# Reading a Nanobody Interface, One Edit at a Time

The target is a DUF4926 domain-containing protein from Flavobacteriaceae.

Target sequence: MFKLYDVVKSKKEISEDIPIDTTGTVVMVYDEFTPIAYEVEFVNNEMETINVVTVEEEDIRSDSSDL

Starting nanobody (VHH), numbered sequentially from its first residue: EVQLVESGGGLVQPGGSLRLSCAASGFTFSKYNMAWFRQAPGKEREGVSGITAIRGSAYYADSVKGRFTISSDNAKNTVYLQMNSLRPEDTAVYYCARPESPYGPPFYEEDLGYWGKGTLVTVSS

The predicted pose of the binder on its target:
């Protein structure tokens, strides 16, 4: 389960502009629905926002950083 | 212009089933998550179910989980809500809705930019 502001990476292509291993930040958690859904702001290598998309837990993985 | 047209509402006995349809036009259907909401008399409009554009992943509010099934048909630009095991508390006007942004969240009313007129579902003996 991910939390608000977790840094994540996509585990698969989310859309044409968001390939596998794209970095993102959890900006919303929808735990009132089943399964739990996440809103993730994905960024490019220059840290510019690509898009904010709705994903589920299996679409993302934790970015192992010192938090 | 974006249009969402619901149909399939009606009067049904408790334990019965209905299938709602939402015909969409005026936008690229395959780029938008879609949602069903409902508003019962005297209550706030609440999210019922959502479906994602990319993979067709279905989401349900706890109150309808296991009884309702959302699906979509991209060839017909149509979203469906199969409602089984209906209860009197399911009585409401049901709305089809689309988020403001492509791939945007279909869960909270404030995230939805376009709404249908609604279709009334009455569950009563």
């Amino acid at each position: 389960m991910f939390k608000l502001y977790d840094v994540v990476k996509s585990k698969k292509e989310i859309s044409e502009d968001i390939p596998i291993d794209t970095t993102g930040t959890v900006v919303m958690v929808y735990d009132e629905f089943t399964p739990i859904a996440y809103e993730v702001e994905f960024v490019n290598n220059e840290m510019e926002t690509i898009n904010v998309v709705t994903v589920e837990e299996e679409d993302i993985r934790s970015d192992s950083s010192d938090l | 212009e974006v249009q969402l047209v619901e149909s399939g509402g009606g009067l049904v006995q408790p334990g019965g089933s209905l299938r709602l349809s939402c015909a969409a036009s005026g936008f690229t259907f395959s780029k938008y998550n879609m949602a069903w909401f409902r508003q019962a008399p005297g209550k706030e409009r609440e999210g019922v179910s959502g479906i994602t554009a990319i993979r067709g992943s279905a989401y349900y509010a706890d109150s309808v989980k296991g009884r309702f099934t959302i699906s979509s048909d991209n060839a017909k630009n149509t979203v469906y809500l199969q409602m089984n095991s209906l209860r009197p508390e399911d009585t409401a006007v049901y709305y089809c809705a689309r988020p403001e942004s492509p791939y945007g969240p279909p869960f909270y009313e404030e995230d939805l930019g376009y709404w249908g007129k609604g279709t009334l579902v009455t569950v009563s003996s």

Every structure and every change in binding described here is computed, not measured.

## 1. R55->G and F107->L

Q: R55 is in CDR2 and F107 is in CDR3. What happens when R55->G and F107->L are made together?

A: Predicted affinity falls, and the working design stays as it is. In that design, R55 forms salt bridges with the target's E56, E58 and D59, though it also sits near the positive K12. F107 packs against the target's Y30, F33, A37 and T54. The model finds no reliable placement for either new residue. Leucine lacks phenylalanine's aromatic ring, which may weaken the CDR3 contact, but the two edits can't be separated here.

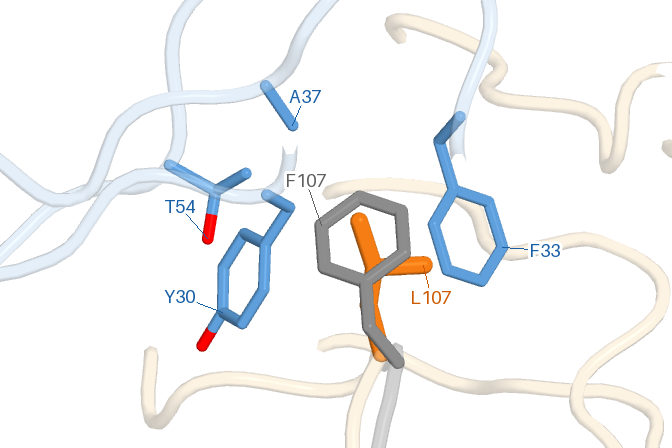
Close-up of F107->L, with the old side chain in gray, the new one in orange and the target's Y30, F33, A37 and T54 in blue. In every panel, a dashed line is a polar contact in that particular model; the text follows the consensus of the predictions, so the two can differ.

## 2. I54->D and Y103->I

Q: Now take I54->D in CDR2 and Y103->I in CDR3. How does the pair fare?

A: Predicted affinity falls again, so neither edit is kept. I54 rests against the target's I14, one greasy side chain on another. Y103 packs against V53 and pairs backbone to backbone with T54. Neither replacement gets a trustworthy pose. A likely reason is that aspartate puts a negative charge where an oily side chain had met I14, though the share owed to Y103->I is unknown.

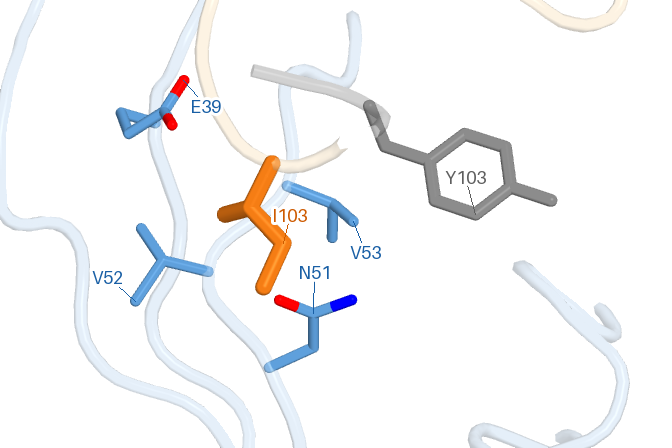
Close-up of Y103->I, laid onto the earlier design's pose, with the target's E39, N51, V52 and V53.

## 3. S57->D and F107->L

Q: S57 is another CDR2 residue. What does S57->D do alongside F107->L?

A: This step also lowers predicted affinity, and the working design is unchanged. S57 hydrogen-bonds to the target's E56, while F107 covers Y30, F33, A37 and T54. The new contacts can't be read with confidence. Aspartate would bring a negative charge towards the negative E56, so repulsion is a plausible part of the loss, with F107->L possibly adding to it.

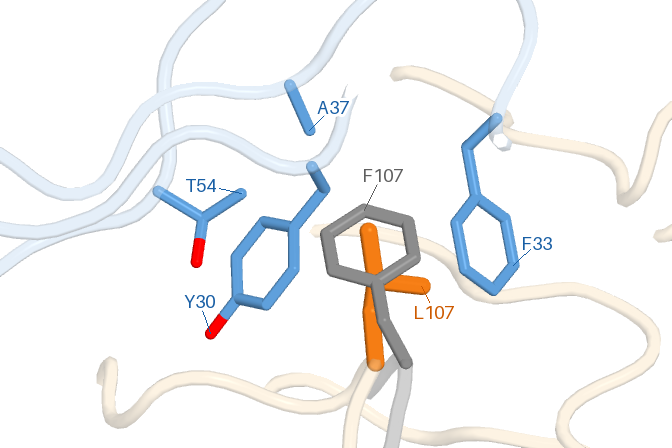
Close-up of F107->L from this step, with the target's Y30, F33, A37 and T54.

## 4. S57->R and F107->L

Q: What if position 57 takes the opposite charge, S57->R, with F107->L again beside it?

A: Predicted affinity still falls, and both edits are dropped. The contacts at stake are the same: S57's hydrogen bond to E56 and F107's packing on the target. Positive arginine ought to suit negative E56 on charge alone, yet the step loses. With no dependable pose for either residue, the contacts don't explain why.

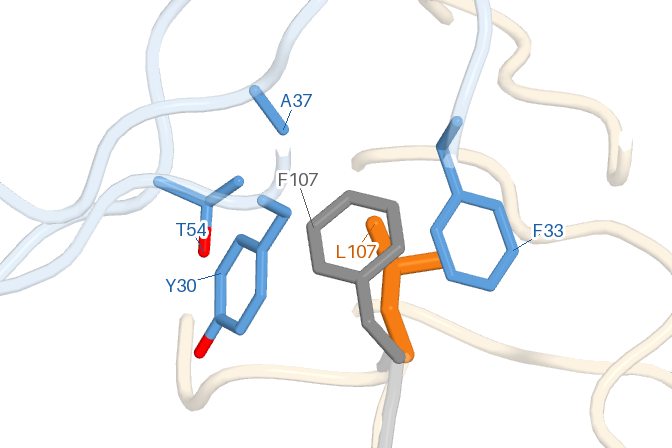
Close-up of F107->L as made with S57->R, showing the target's Y30, F33, A37 and T54.

## 5. R55->G, A58->T, P106->I and G113->A

Q: Four edits arrive together: R55->G and A58->T in CDR2, P106->I and G113->A in CDR3. Where does this leave the design?

A: Predicted affinity is essentially unchanged, and the working design stays. G55 has no steady contact with the target, so the salt bridges to E56, E58 and D59 are gone. T58 keeps A58's light touch on T34 and P35, I106 loses a slight contact with T54, and position 113 is off the interface both before and after. I54 gains packing on S15, while P105 loses its packing on Y30. Perhaps R55's attraction to the acidic residues is partly offset by its repulsion from K12, making it less costly to lose.

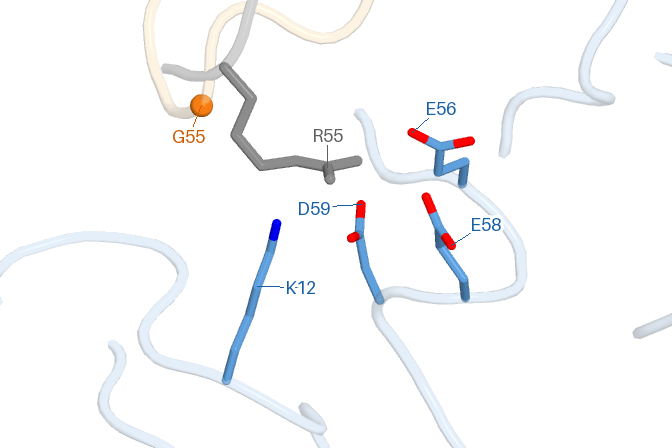
Close-up of R55->G, with the target's K12, E56, E58 and D59.

## 6. N33->D, G104->E, Y108->L and D111->Y

Q: Here N33->D changes CDR1, while G104->E, Y108->L and D111->Y change CDR3. What is the result?

A: Predicted affinity falls, and none of the four is carried forward. Y108 is the main contact among them: it packs against the target's M28, Y30 and E32 and hydrogen-bonds to E32. N33 and G104 only brush T54, and D111 only brushes Y30. The new poses are too uncertain to interpret. Leucine's side chain can't hydrogen-bond to E32, which may contribute, but four edits share the result.

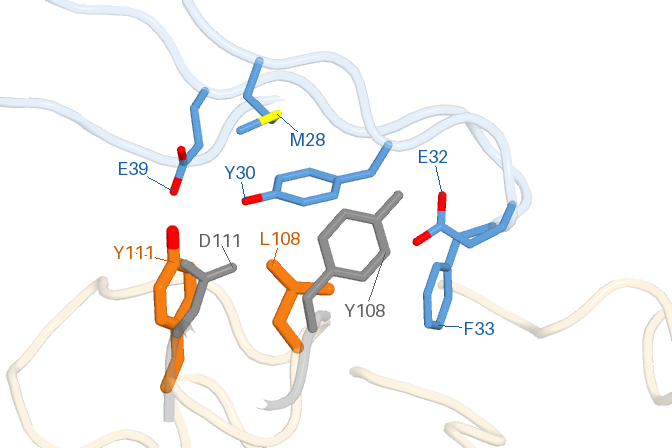
Close-up of Y108->L and D111->Y, with the target's M28, Y30, E32, F33 and E39.

## 7. Y59->W and P105->N

Q: Y59 sits in CDR2 and P105 in CDR3. What do Y59->W and P105->N do as a pair?

A: Predicted affinity drops, and the working design is retained. Y59 packs against the target's P35 and A37, and P105 against Y30 and E39. Neither new residue is placed dependably. Tryptophan is bulkier than tyrosine and may not fit the same space, while asparagine swaps proline's greasy surface for a polar one. The step doesn't show which matters more.

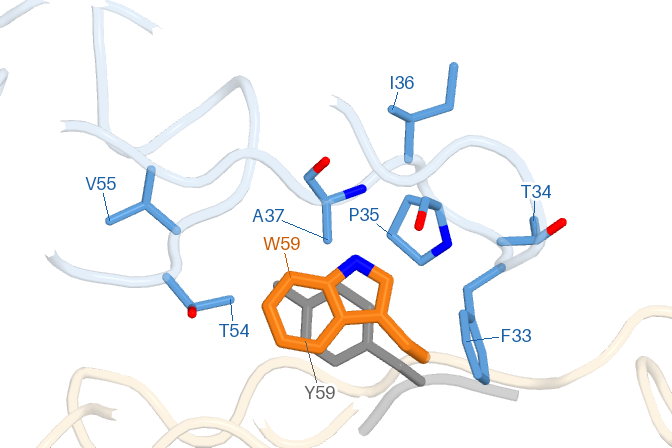
Close-up of Y59->W, with the target's F33, T34, P35, I36, A37, T54 and V55.

## 8. R55->G, A58->T, Y59->F and P106->M

Q: R55->G and A58->T return in CDR2, now with Y59->F beside them and P106->M in CDR3. How does this set compare?

A: Predicted affinity rises by a large margin. All four edits are carried forward into the working design. F59 keeps the contacts with the target's P35 and A37 and adds packing on E56. A61 now reaches F33, M106 still grazes T54, and P105 loses Y30. Phenylalanine keeps the aromatic ring without tyrosine's polar hydroxyl, which may suit this largely greasy patch. Step 5 shared R55->G and A58->T without such a gain, so attention shifts to the other differences, but none is isolated.

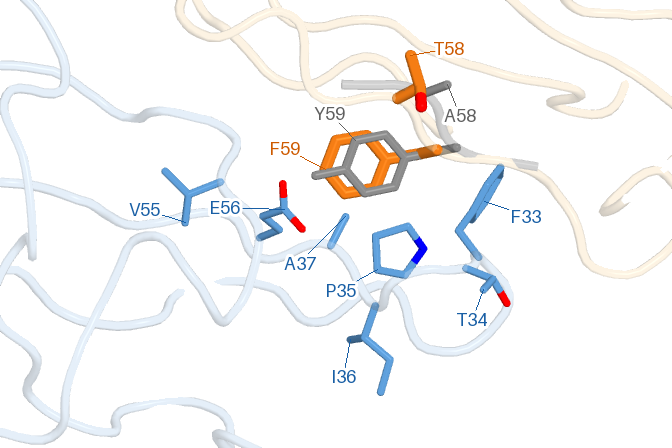
Close-up of Y59->F and A58->T, with the target's F33, T34, P35, I36, A37, V55 and E56.

## 9. P105->D and Y108->F

Q: Back in CDR3, what follows from P105->D and Y108->F?

A: Predicted affinity falls, so P105 and Y108 stay. D105 gains a hydrogen bond to the target's Y30 but sits close to E39, which is also negative. F108 loses both the packing on E32 and the hydrogen bond to it, keeping only a faint contact with Y30. F59 picks up I36, T54 and V55, while Y103 and G104 lose their contacts with V53 and T54. Charge repulsion at E39 and the missing tyrosine hydroxyl together offer a reasonable explanation.

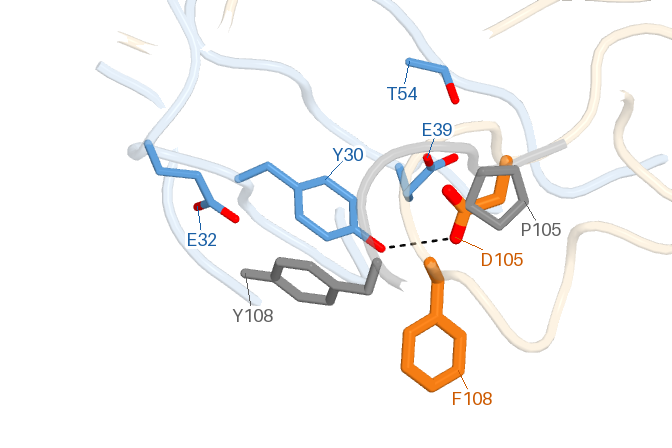
Close-up of P105->D and Y108->F, with the target's Y30, E32, E39 and T54.

## 10. Y103->Q and G104->A

Q: Two neighbours in CDR3 change, Y103->Q and G104->A. What becomes of binding?

A: Predicted affinity rises, and both edits join the working design. On paper they give up a good deal: Y103's packing on the target's S15 and V53, and backbone hydrogen bonds from both residues to T54. Q103 has only light contact with N51 and V52, and A104 has no steady contact. Elsewhere, T52 and F59 gain packing on T54 and I54 gains V53, though A61 loses F33. The new CDR2 packing may outweigh the CDR3 losses, but the contacts don't settle it.

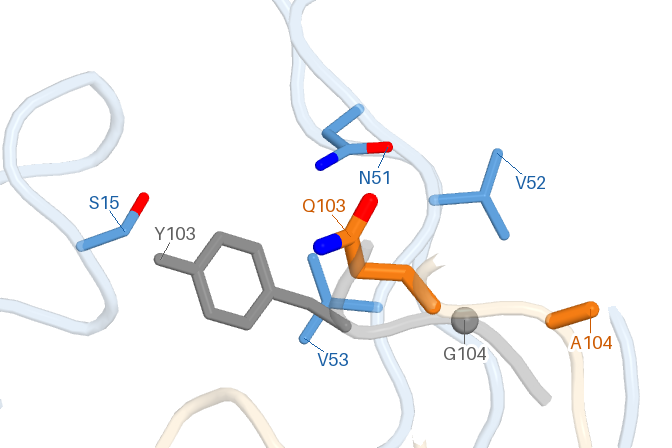
Close-up of Y103->Q and G104->A, with the target's S15, N51, V52 and V53.

## 11. I54->H, F59->T, P105->N and F107->A

Q: Four contact residues change at once: I54->H and F59->T in CDR2, P105->N and F107->A in CDR3. What is the effect?

A: Predicted affinity falls sharply, and the working design is untouched. I54 packs against the target's I14 and V53; F59 against P35, A37, T54 and E56; P105 against Y30 and E39; F107 against Y30, F33, A37 and T54. The replacements have no reliable pose. Together they remove much greasy and aromatic surface, which probably underlies the size of the loss, though no single edit can be blamed.

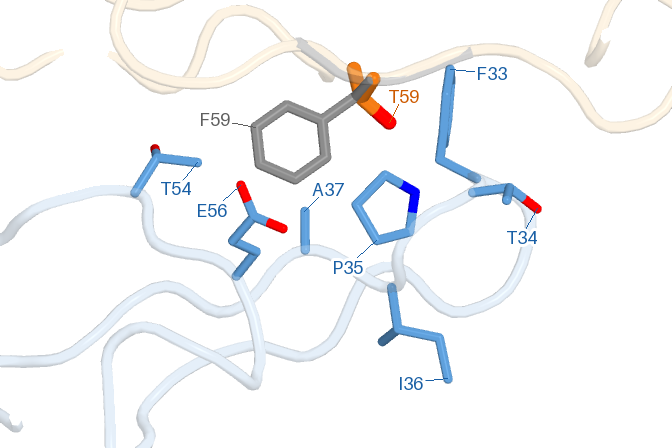
Close-up of F59->T, laid onto the earlier design's pose, with the target's F33, T34, P35, I36, A37, T54 and E56.

## 12. P105->Q and Y108->A

Q: Positions 105 and 108 change together again, this time as P105->Q and Y108->A. Does the design gain or lose?

A: It loses: predicted affinity falls, and neither edit is kept. Q105 finds new partners in the target's V52 and V53, including a backbone pairing with V52, and keeps E39 but not Y30. A108 retains only a hydrogen bond from its backbone to Y30. K31 gains a salt bridge with E16, yet T52 loses T54 and I54 loses I14 and V53. Alanine has neither tyrosine's ring nor its hydroxyl, a likely part of the cost.

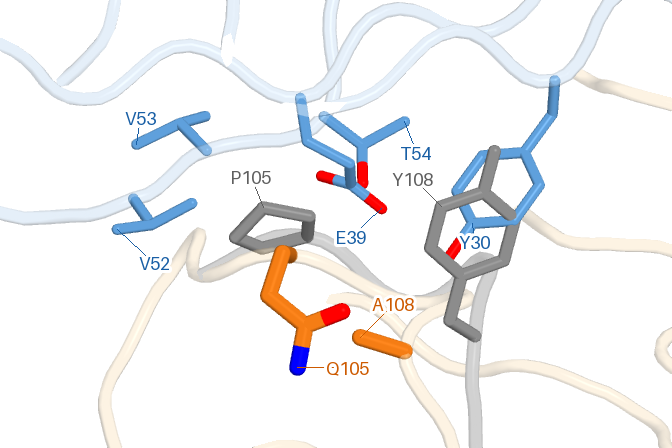
Close-up of P105->Q and Y108->A, with the old binder laid onto the new pose and the target's Y30, E39, V52, V53 and T54.

## 13. S57->K and F107->L

Q: F107->L returns, paired now with S57->K in CDR2. What does the prediction say?

A: Predicted affinity holds about level, and the working design is kept. K57 packs against the target's E56 and forms salt bridges with E56, E58 and D59, though K12 is a positive neighbour. L107 still meets Y30 and F33 but loses A37 and T54. F59 gains F33 and V55, while I54 loses V53. Lysine's attraction to the acidic residues may be making up for the smaller contact at 107.

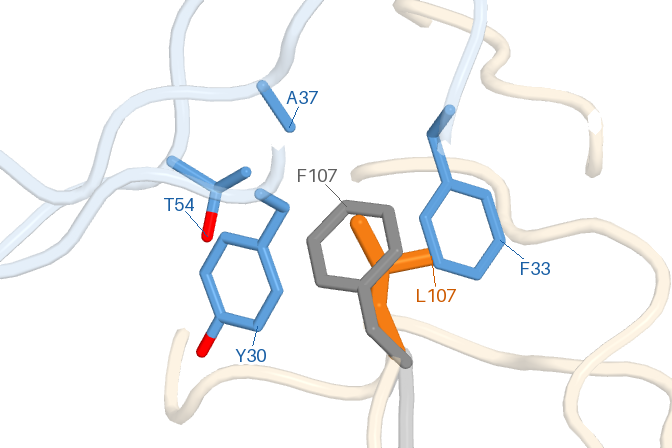
Close-up of F107->L as made with S57->K, with the target's Y30, F33, A37 and T54.

## 14. S57->H and T58->S

Q: Staying in CDR2, what do S57->H and T58->S bring?

A: Predicted affinity rises, and both edits enter the working design. H57 hydrogen-bonds to the target's E56 and D59 and packs against E56, where S57 had only the one hydrogen bond to E56. S58 keeps the light contacts with T34 and P35 and adds a slight one with E56. Histidine's larger, polar ring probably helps it engage both acidic residues, although T58->S is not tested alone.

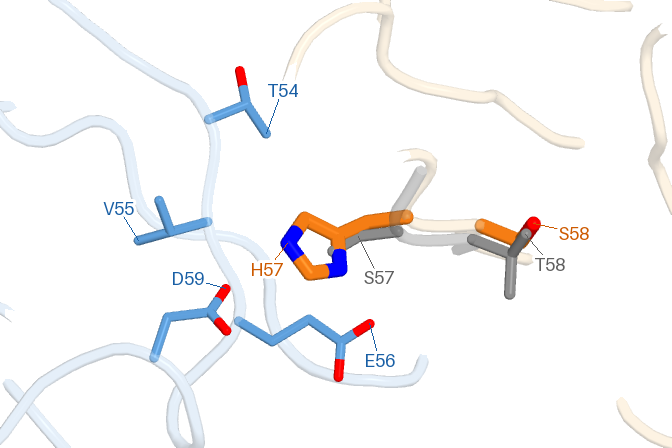
Close-up of S57->H and T58->S, with the target's T54, V55, E56 and D59.

## 15. T52->V and H57->A

Q: What happens in CDR2 when T52->V is combined with H57->A?

A: Predicted affinity falls, and the working design stands. V52 still packs against the target's T54, as T52 did. A57 keeps only a faint contact with E56, losing the hydrogen bonds to E56 and D59. P105 also loses its packing on Y30. Alanine's side chain can't hydrogen-bond, so the change at 57 is the likelier source of the loss, though not a proven one.

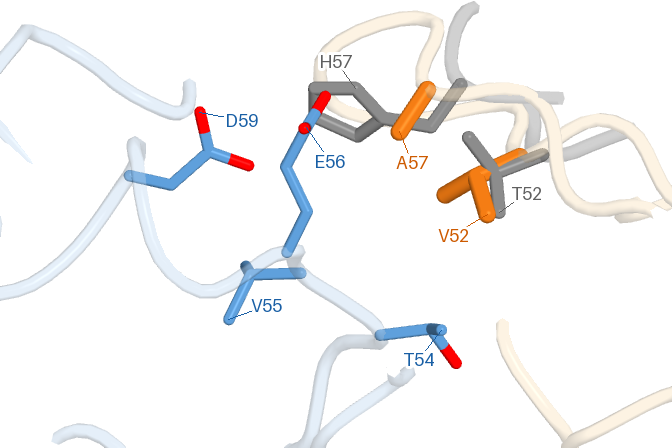
Close-up of H57->A and T52->V, with the target's T54, V55, E56 and D59.

## 16. N33->L, I54->L, F107->M and D111->T

Q: This step spans all three CDRs: N33->L, I54->L, F107->M and D111->T. How does it turn out?

A: Predicted affinity falls by a large margin, and nothing is carried forward. I54 packs against the target's I14, S15 and V53, and F107 against Y30, F33, A37 and T54; N33 and D111 make only slight contacts. No new pose can be trusted. Leucine and methionine are still greasy, so a loss of oiliness at 54 and 107 can't be the explanation. The missing aromatic ring at 107 may matter.

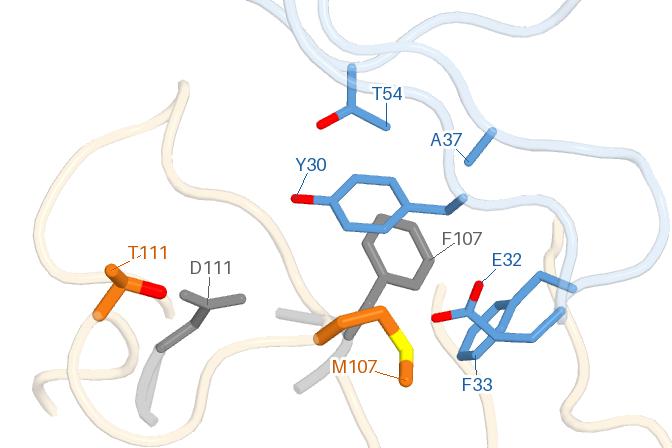
Close-up of F107->M and D111->T, with the target's Y30, E32, F33, A37 and T54.

## 17. F59->W and P105->S

Q: Finally, what do F59->W in CDR2 and P105->S in CDR3 do?

A: Predicted affinity falls sharply, and both edits are rejected. F59 packs against the target's P35, A37, T54 and E56, while P105 covers Y30 and E39. The new residues have no dependable placement. As in step 7, tryptophan's extra bulk may be hard to fit at 59, but position 105 changes in both steps too.

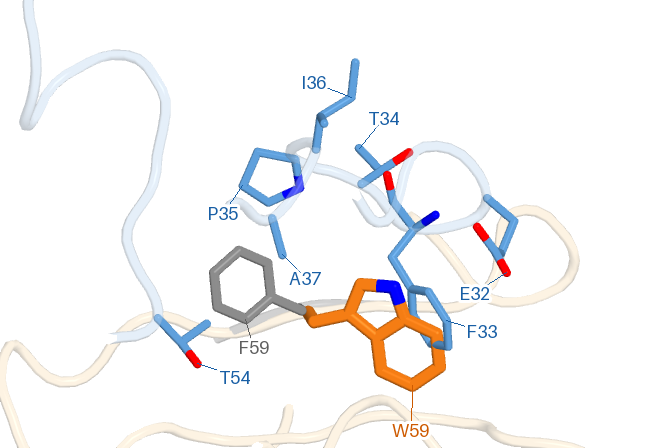
Close-up of F59->W, laid onto the earlier design's pose, with the target's E32, F33, T34, P35, I36, A37 and T54.

## The final design

The working design after step 14 is the overall best, with predicted affinity far above the start. It carries R55->G, S57->H, A58->S (by way of T), Y59->F, Y103->Q, G104->A and P106->M.

Final sequence: EVQLVESGGGLVQPGGSLRLSCAASGFTFSKYNMAWFRQAPGKEREGVSGITAIGGHSFYADSVKGRFTISSDNAKNTVYLQMNSLRPEDTAVYYCARPESPQAPMFYEEDLGYWGKGTLVTVSS

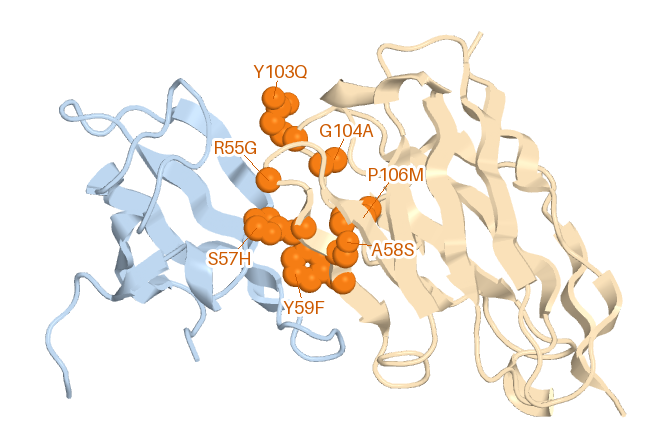
The whole final complex, with the target in pale blue, the binder in pale orange and the side chains that differ from the start as orange spheres.

## What this target wants from a binder

The predictions favor an aromatic, greasy centre. At 59, phenylalanine against P35, A37, T54 and E56 looks best; steps with tryptophan or threonine lose. At 107, phenylalanine is the safest choice: leucine at best holds level, and steps with alanine or methionine fall sharply.

At 108, tyrosine offers both a ring for Y30 and a hydrogen bond to E32, and every step replacing it loses. Proline at 105 is also worth keeping, since steps with asparagine, aspartate, glutamine or serine all fall. Isoleucine at 54 suits I14, S15 and V53, though its replacements were never tested alone.

Near the acidic E56 and D59, histidine at 57 is favored. Aspartate looks unwise there, and positive charge gives mixed results. R55 appears dispensable, and glutamine and alanine are accepted at 103 and 104. Y60, D62 and K65, which meet T34, were never varied, so keeping them is simply the cautious course.

Most of these edits came in groups, so each preference is a lead to test singly, not a rule.